An arginine on a β-strand, flanked by serines, an isoleucine and a leucine, is the landmark of this site on the transcription termination/antitermination protein NusA from Bacteroidota. The binder is an 87-residue miniprotein. All structures and outcomes here are computed predictions, untested by experiment.

Target sequence: MRELRNENIDVISFTANPQLYIQRALSPAKISSIRLNEEDRKAEVFLHPDEVSLAIGKGGMNIRLASMLTGYSIDVYRDIEPGEEDIYLDEFSDEIDEWVIEALKDLGLGTAKAVLNAPQHVLDQADLEDSTLQHVLDVLRAEFED

Starting binder: SRTVSFLHNLPDGRSVLVRIRIDEDNPFEVEVESAEVIDPNGTSSPADPRIEVEDDDKVVITVSFDGEDLAAIVIDKNGKFRFVPLR

In silico complex, binder last:
């Protein structure tokens, strides 16, 4: 998109998707997710811990300016708690057969948390035997249990 | 009922946007108002949402585009939301 003044794209992005407006107002902080309550005009913004200070700004000034600009009350949260970092499935090749890892990756499940959080009907598409799937889940759960 | 919307940024530069309406007294009464994929250039395309109730414990909204499942939103019986990136 040239100069970001393409009227059609800019209008669609901001009028239909206030999340994109909020994301732009918090630039250059990289945002993982935004949850909006449209009736209350409240936004919960989730960022990697390394990005939180950038989004908030010195003395909270950046987040306040973003709230004023967008019209949303913006709260910032870390999207990864300490000890909740994700892990690529490829790192489990010594515990999980590679063909199983590839089957899961073919479904778009390339990380441990993606597999652990996947709905059952998505996991069923991998065509894994129940015992194989249970082994995978046990290996992945053990990595995040304290 | 309340309208809740979600944006999730995928590692490949695409974004998934979903707007849903939820009954405040019954979180299993969920309606998808819209679902979109935004490519890295900012172009929006409609996505294909599917709603399923699993194990009578949760509602799963799977968002697909061109036959590819990109993300899921899981809502438990208490109304707690969780994103599941599928790409």
């Amino acid at each position: 998109m040239r100069e970001l003044r393409n009227e059609n794209i800019d209008v669609i992005s901001f009028t239909a998707n206030p999340q994109l407006y909020i994301q732009r107002a918090l630039s250059p902080a990289k945002i993982s997710s935004i949850r909006l309550n449209e009736e209350d005009r409240k936004a919960e913004v989730f960022l990697h811990p390394d990005e939180v200070s950038l989004a908030i700004g010195k003395g909270g000034m950046n987040i306040r300016l973003a709230s004023m600009l967008t019209g949303y009350s913006i709260d910032v949260y870390r999207d990864i708690e300490p000890g909740e970092e994700d892990i690529y499935l490829d790192e489990f090749s010594d515990e999980i057969d590679e063909w199983v890892i590839e089957a899961l990756k073919d479904l778009g499940l390339g990380t441990a948390k993606a597999v652990l959080n996947a709905p059952q009907h998505v996991l069923d598409q991998a065509d894994l035997e129940d015992s194989t799937l249970q082994h995978v889940l046990d290996v992945l759960r053990a990595e995040f249990e304290d | 009922s309340r309208t809740v919307s979600f944006l999730h940024n995928l590692p490949d530069g695409r974004s998934v946007l979903v707007r849903i309406r939820i009954d405040e007294d019954n979180p299993f009464e969920v309606e998808v108002e819209s679902a979109e994929v935004i490519d890295p250039n900012g172009t929006s395309s409609p996505a294909d949402p599917r709603i399923e109730v699993e194990d009578d414990d949760k509602v799963v909204i799977t968002v697909s585009f061109d036959g590819e499942d990109l993300a899921a939103i899981v809502i438990d019986k208490n109304g707690k939301f969780r994103f599941v990136p599928l790409r």

The binder's first strand pairs, backbone to backbone, with target S32 through E38, a stretch that includes that arginine, R35. Its side chains also reach a helix bearing target Q19, L20 and Q23. Residues belong to the binder unless marked as the target's.

## Step 1: Positions 9, 52 and 86

The set N9→Q, E52→Y and L86→D is predicted to fall far below the best design so far, the starting binder. On the first strand, N9 hydrogen-bonds to target Q23 and the backbones of I31 and S32, while E52 bonds to target H121. The mutant cannot be placed reliably, so no new contacts explain the drop.

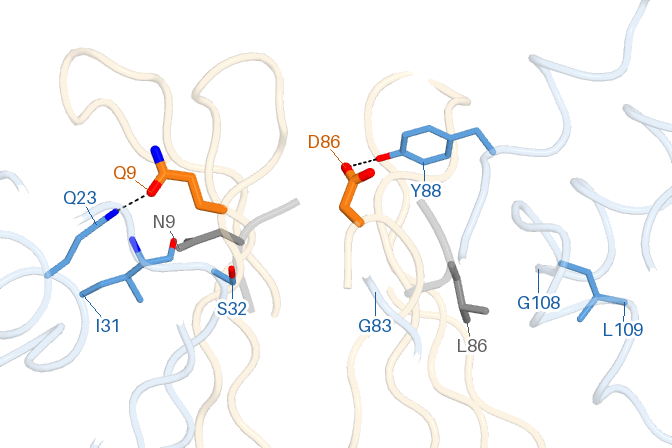
N9→Q and L86→D near target Q23, I31, S32 and L109, with old side chains gray, new ones orange and target residues blue. Here and below, any dashes link polar atoms that lie close in one sampled model; the discussion ignores those that don't recur across predictions.

## Step 2: Positions 52 and 69

The modeled complex suggests that E52→A with D69→Y loosens binding. Alanine cannot keep the fifth strand's hydrogen bond to target H121, and the tyrosine finds no lasting partner. The binder shifts, and S5 loses its bond to target E38.

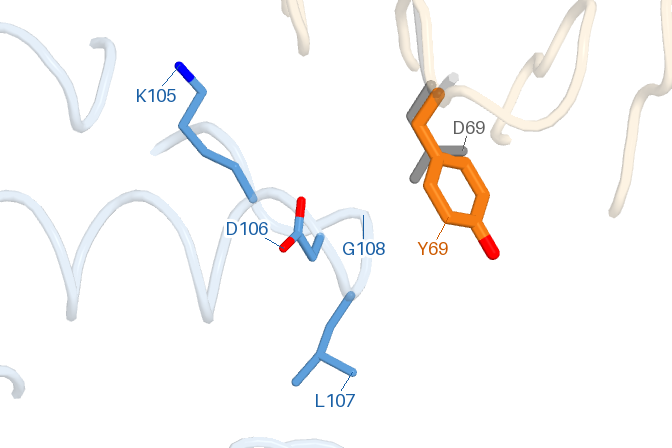
D69→Y near target K105 to G108, with the old binder overlaid on the new pose.

## Step 3: Positions 4 and 17

The expected effect of V4→E and L17→I on affinity is beneficial. Valine only rests against target R35, whereas glutamate forms a salt bridge with it. On the second strand, isoleucine keeps the contact with target N17 and adds L20. Either gain may outweigh the hydrogen bonds lost at target E38. Both mutations carry forward.

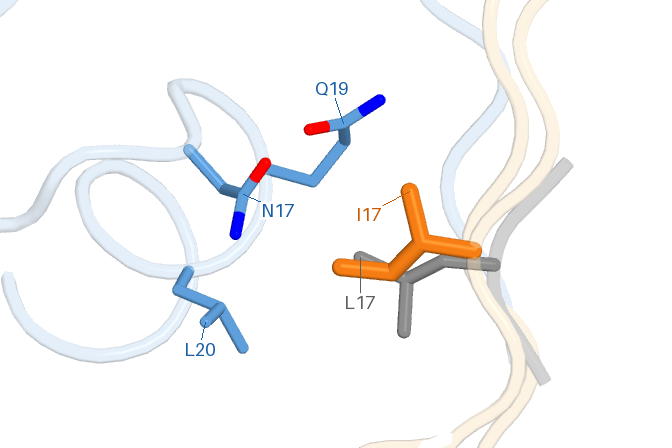
L17→I beside target N17, Q19 and L20.

## Step 4: Positions 17, 19 and 69

With I17→L, R19→A and D69→N in place, predicted binding is worse than for the best design so far. Leucine trades target N17 and L20 for Q19, and alanine removes the second strand's salt bridge to target E38. Both are plausible costs, whereas position 69 makes no stable contact either way.

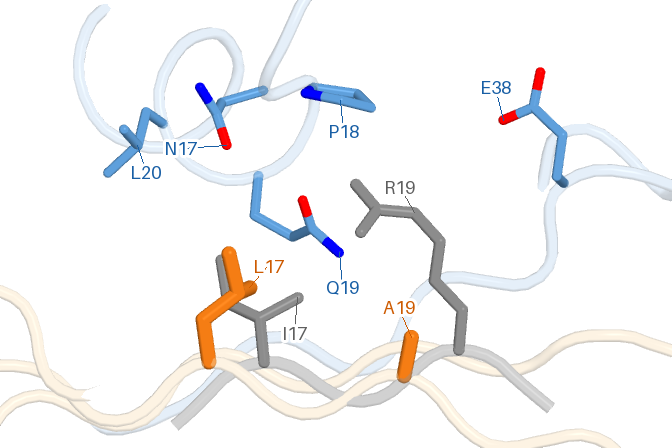
I17→L and R19→A with target N17, Q19, L20 and E38.

## Step 5: Positions 5, 6, 19 and 84

If the binder acquires S5→T, F6→W, R19→N and V84→W, the complex is expected to be less stable. Threonine touches target Q19 without serine's hydrogen bond, and the bridge to target E38 again disappears. W6 lies against target R35 as F6 does. New packing by W84 on target L109, A114 and N117 apparently cannot compensate.

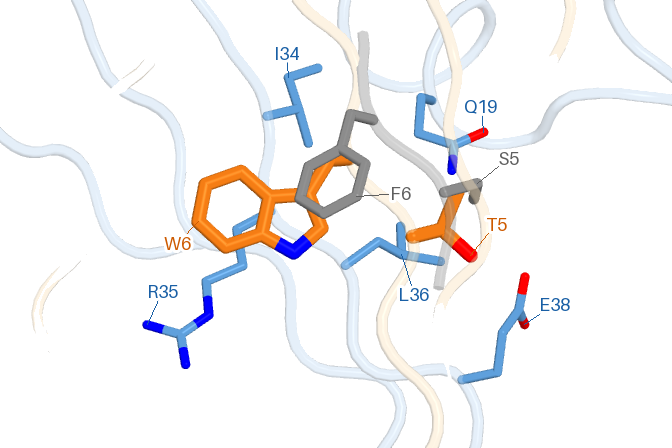
S5→T and F6→W with target Q19, R35 and L36.

## Step 6: Positions 9, 81, 82 and 84

Together, N9→Q, F81→Y, R82→Q and V84→Y are predicted to underperform the best design so far by a wide margin. Glutamine, one methylene longer than asparagine, still reaches target Q23 but loses the bonds to I31 and S32, which may fray the strand pairing. Y81 loses target F46, and Q82 has no partner. Y84 adds packing and hydrogen bonds around target N117 and A118 without rescuing the set.

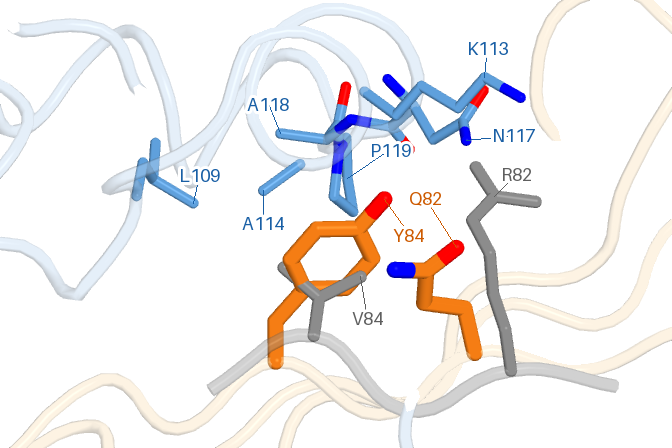
V84→Y and R82→Q near target L109, A114, N117 and A118.

## Step 7: Positions 7 and 8

Modeling suggests that L7→M with H8→Y leaves binding about unchanged. Methionine gives up target L20 but reaches Q23 and I34, while tyrosine forfeits histidine's hydrogen bonds to target S32 and S33. The effects may cancel, or both may be small. Neither mutation is kept here.

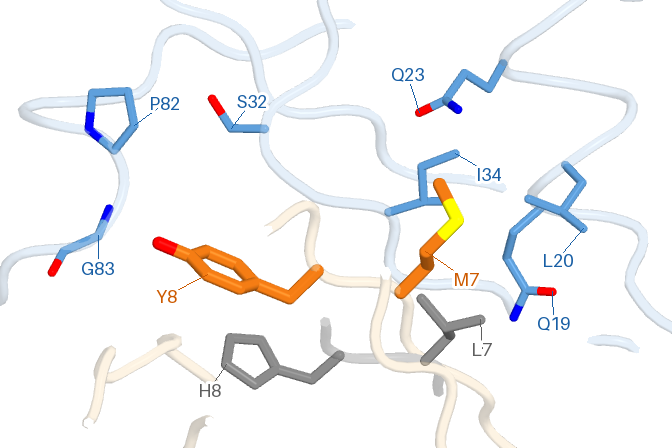
L7→M and H8→Y with target Q19, L20, Q23, S32 and I34.

## Step 8: Positions 2, 7, 19 and 60

The computed effect of R2→Y, L7→Y, R19→H and V60→T on affinity is strongly detrimental. The binder docks differently: Y7 lies against target I56 and I63, and both its backbone pairing with target I34 and the bridge to target E38 are gone. No single mutation can be blamed for the move.

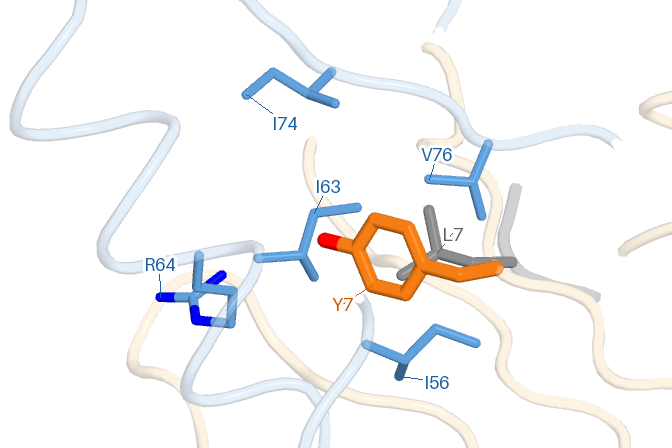
L7→Y near target I56 and I63, with the old binder overlaid on the new pose.

## Step 9: Positions 9 and 74

With N9→G and V74→L, the target is predicted to be engaged less well. Glycine keeps the backbone pairing with target S32, but the bonds to target Q23 and I31 vanish and the binder shifts. Position 74 has no lasting target contact, so the missing amide is the likelier cause.

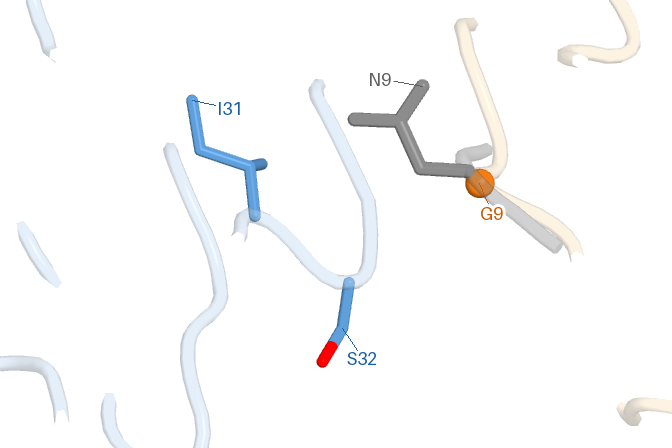
N9→G beside target I31 and S32, with the old binder overlaid on the new pose.

## Step 10: Positions 3 and 5

Given T3→Q and S5→L, the modeled complex is less stable. Position 3 loses its backbone hydrogen bond to target E39. Leucine touches target P18, Q19, L36 and E38 but lacks serine's hydroxyl for bonding to Q19. The broader packing seems a poor exchange for these polar contacts.

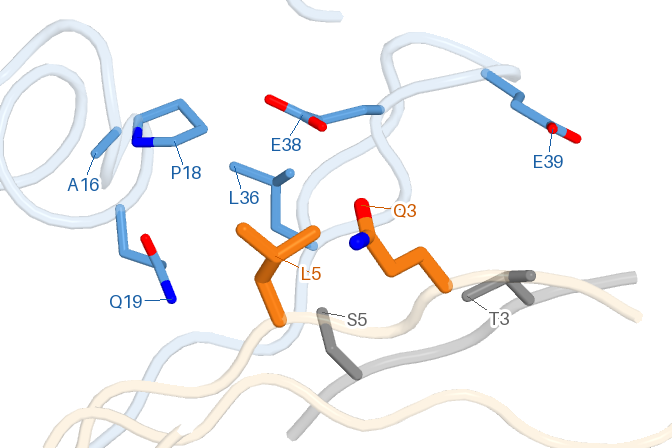
S5→L and T3→Q with target P18, Q19, L36, E38 and E39.

## Step 11: Positions 7, 60, 81 and 86

The set L7→V, V60→R, F81→Y and L86→Q is predicted to trail the best design so far. The shorter valine no longer reaches target L20, Y81 again loses target F46, and Q86 leaves target V122. The binder shifts and S5 loses its bond to target Q19, so the cost may be spread across several positions.

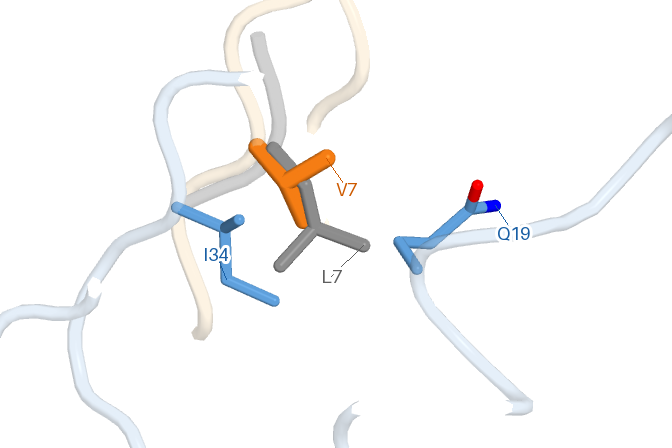
L7→V beside target Q19 and I34, with the old binder overlaid on the new pose.

## Step 12: Positions 3, 7 and 87

The modeled complex suggests that T3→V, L7→F and R87→Q tighten binding. Phenylalanine keeps leucine's packing on target Q19 and L20 and adds Q23 and I34, spanning helix and strand. Filling this space is the likeliest benefit, since V3 loses the bond to target E39 and Q87 stays clear of the interface. All three carry forward.

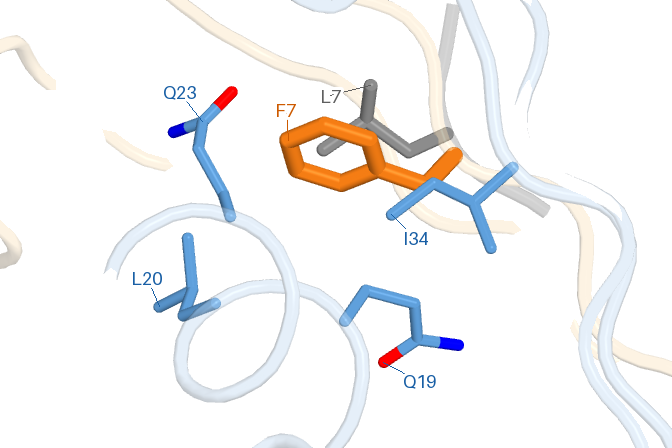
L7→F among target Q19, L20, Q23 and I34.

## Step 13: Positions 4, 6, 36 and 80

For E4→N, F6→L, E36→A and K80→R, the expected effect on affinity is detrimental. Asparagine reduces the salt bridge with target R35 to a hydrogen bond, suggesting, with step 3, that negative charge matters here. L6 still touches that arginine, while A36 and R80 find no partner in the shifted complex.

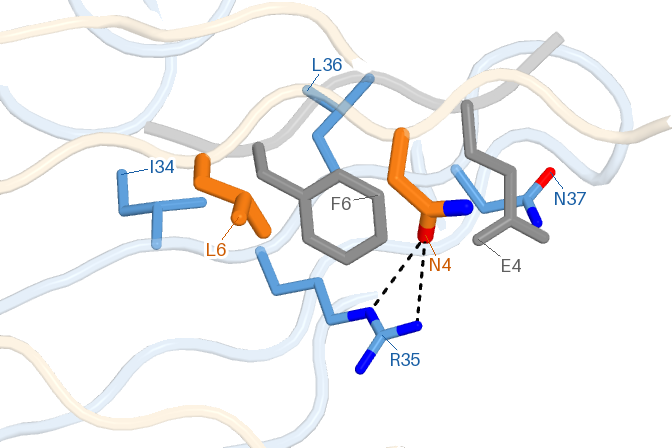
E4→N and F6→L around target R35, with the old binder overlaid on the new pose.

## Step 14: Positions 8, 36, 80 and 83

With H8→Y, E36→Q, K80→R and F83→W in place, predicted binding is better than for the best design so far. Q36, on the third strand, hydrogen-bonds to target N17. R80, on the eighth, forms a salt bridge with target E91 that is absent in step 13, so context seems to matter. These gains may outweigh the contacts with target S33 that Y8 and W83 largely give up. All four carry forward.

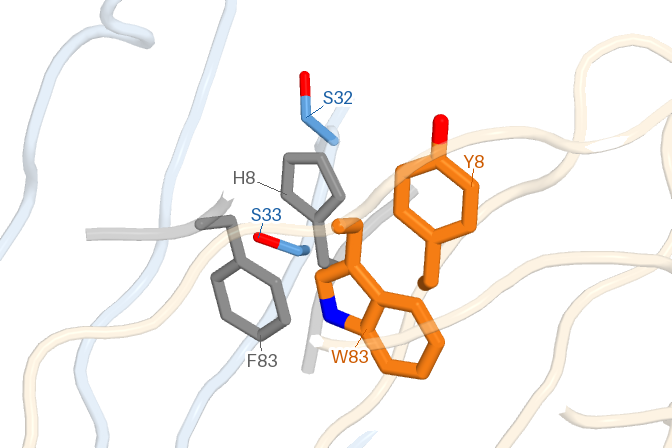
H8→Y and F83→W beside target S32 and S33.

## Step 15: Positions 20, 53, 57 and 65

If the binder acquires I20→L, V53→A, D57→E and F65→D, the complex is expected to be about as stable as before. None of these strand positions holds onto the target before or after, which probably explains the tie. The mutations are dropped.

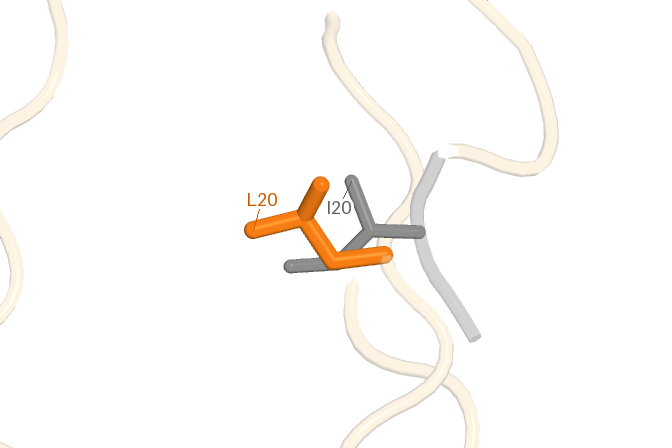
I20→L, with no target residue near enough to draw.

## Step 16: Positions 5, 9 and 79

Together, S5→Y, N9→M and G79→D are predicted to underperform the best design so far. Y5 and M9 preserve backbone pairing but lose the hydrogen bonds to target Q19, Q23 and I31. The binder shifts, parting Q36 from target N17. A new salt bridge from D79 to target R35 appears insufficient to offset this.

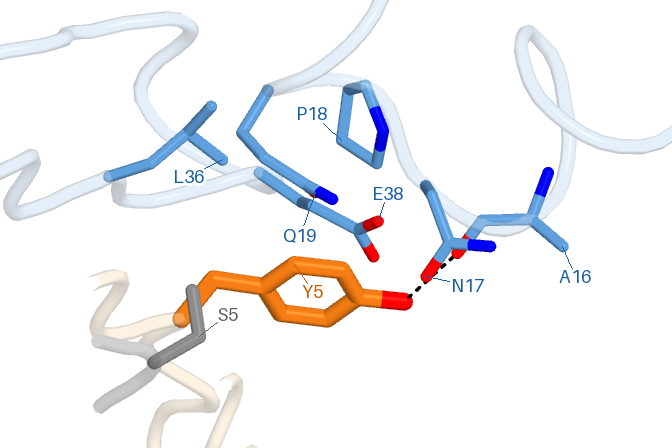
S5→Y near target P18, Q19, L36 and E38, with the old binder overlaid on the new pose.

## Step 17: Positions 42, 43, 63 and 81

Modeling suggests that G42→E, T43→N, V63→I and F81→A leave binding essentially unchanged. Position 42 loses a backbone bond to target S13, and alanine gives up the ring's packing on target R35 and F46. The contacts do not explain the tie, though it hints that these interactions are dispensable. The set is not kept.

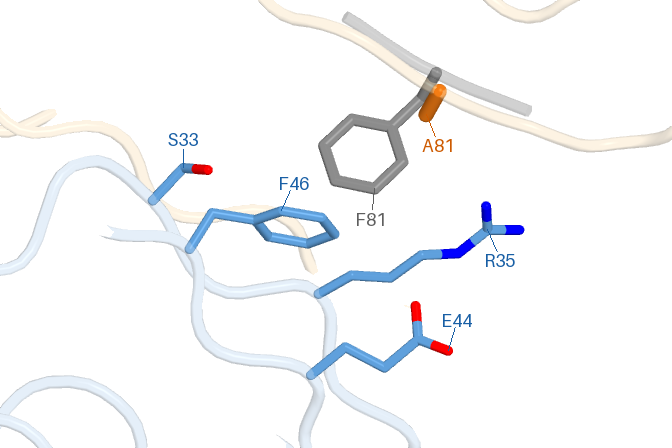
F81→A with target S33, R35, E44 and F46.

## What this target wants

The best design overall comes from step 14 and is predicted to bind far better than the start, through a confidently modeled interface. It carries T3→V, V4→E, L7→F, H8→Y, L17→I, E36→Q, K80→R, F83→W and R87→Q.

Final binder: SRVESFFYNLPDGRSVIVRIRIDEDNPFEVEVESAQVIDPNGTSSPADPRIEVEDDDKVVITVSFDGEDLAAIVIDKNGRFRWVPLQ

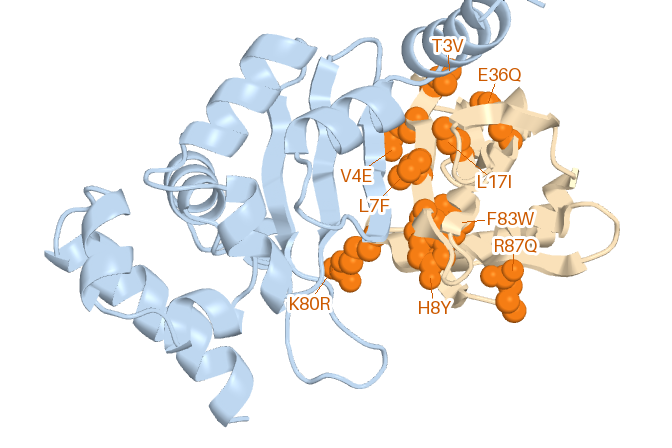
The final complex, with the target pale blue, the binder pale orange and side chains changed from the start as orange spheres.

Because mutations always arrive in groups, each preference is an inference. The predictions favor a first strand paired with target S32, I34 and L36. Along it, they favor an acid at position 4 for target R35, a small serine at 5 for target Q19, phenylalanine at 7 between helix and strand, and asparagine at 9 for target Q23 and I31. Around this core, they favor I17 and Q36 against target N17, and arginines at 19 and 80 facing target E38 and E91.

The predictions disfavor every set that replaces S5, N9 or R19, and those with valine or tyrosine at 7. Extra packing from bulky side chains at 5 or 84 never rescues a design that gives up these polar contacts.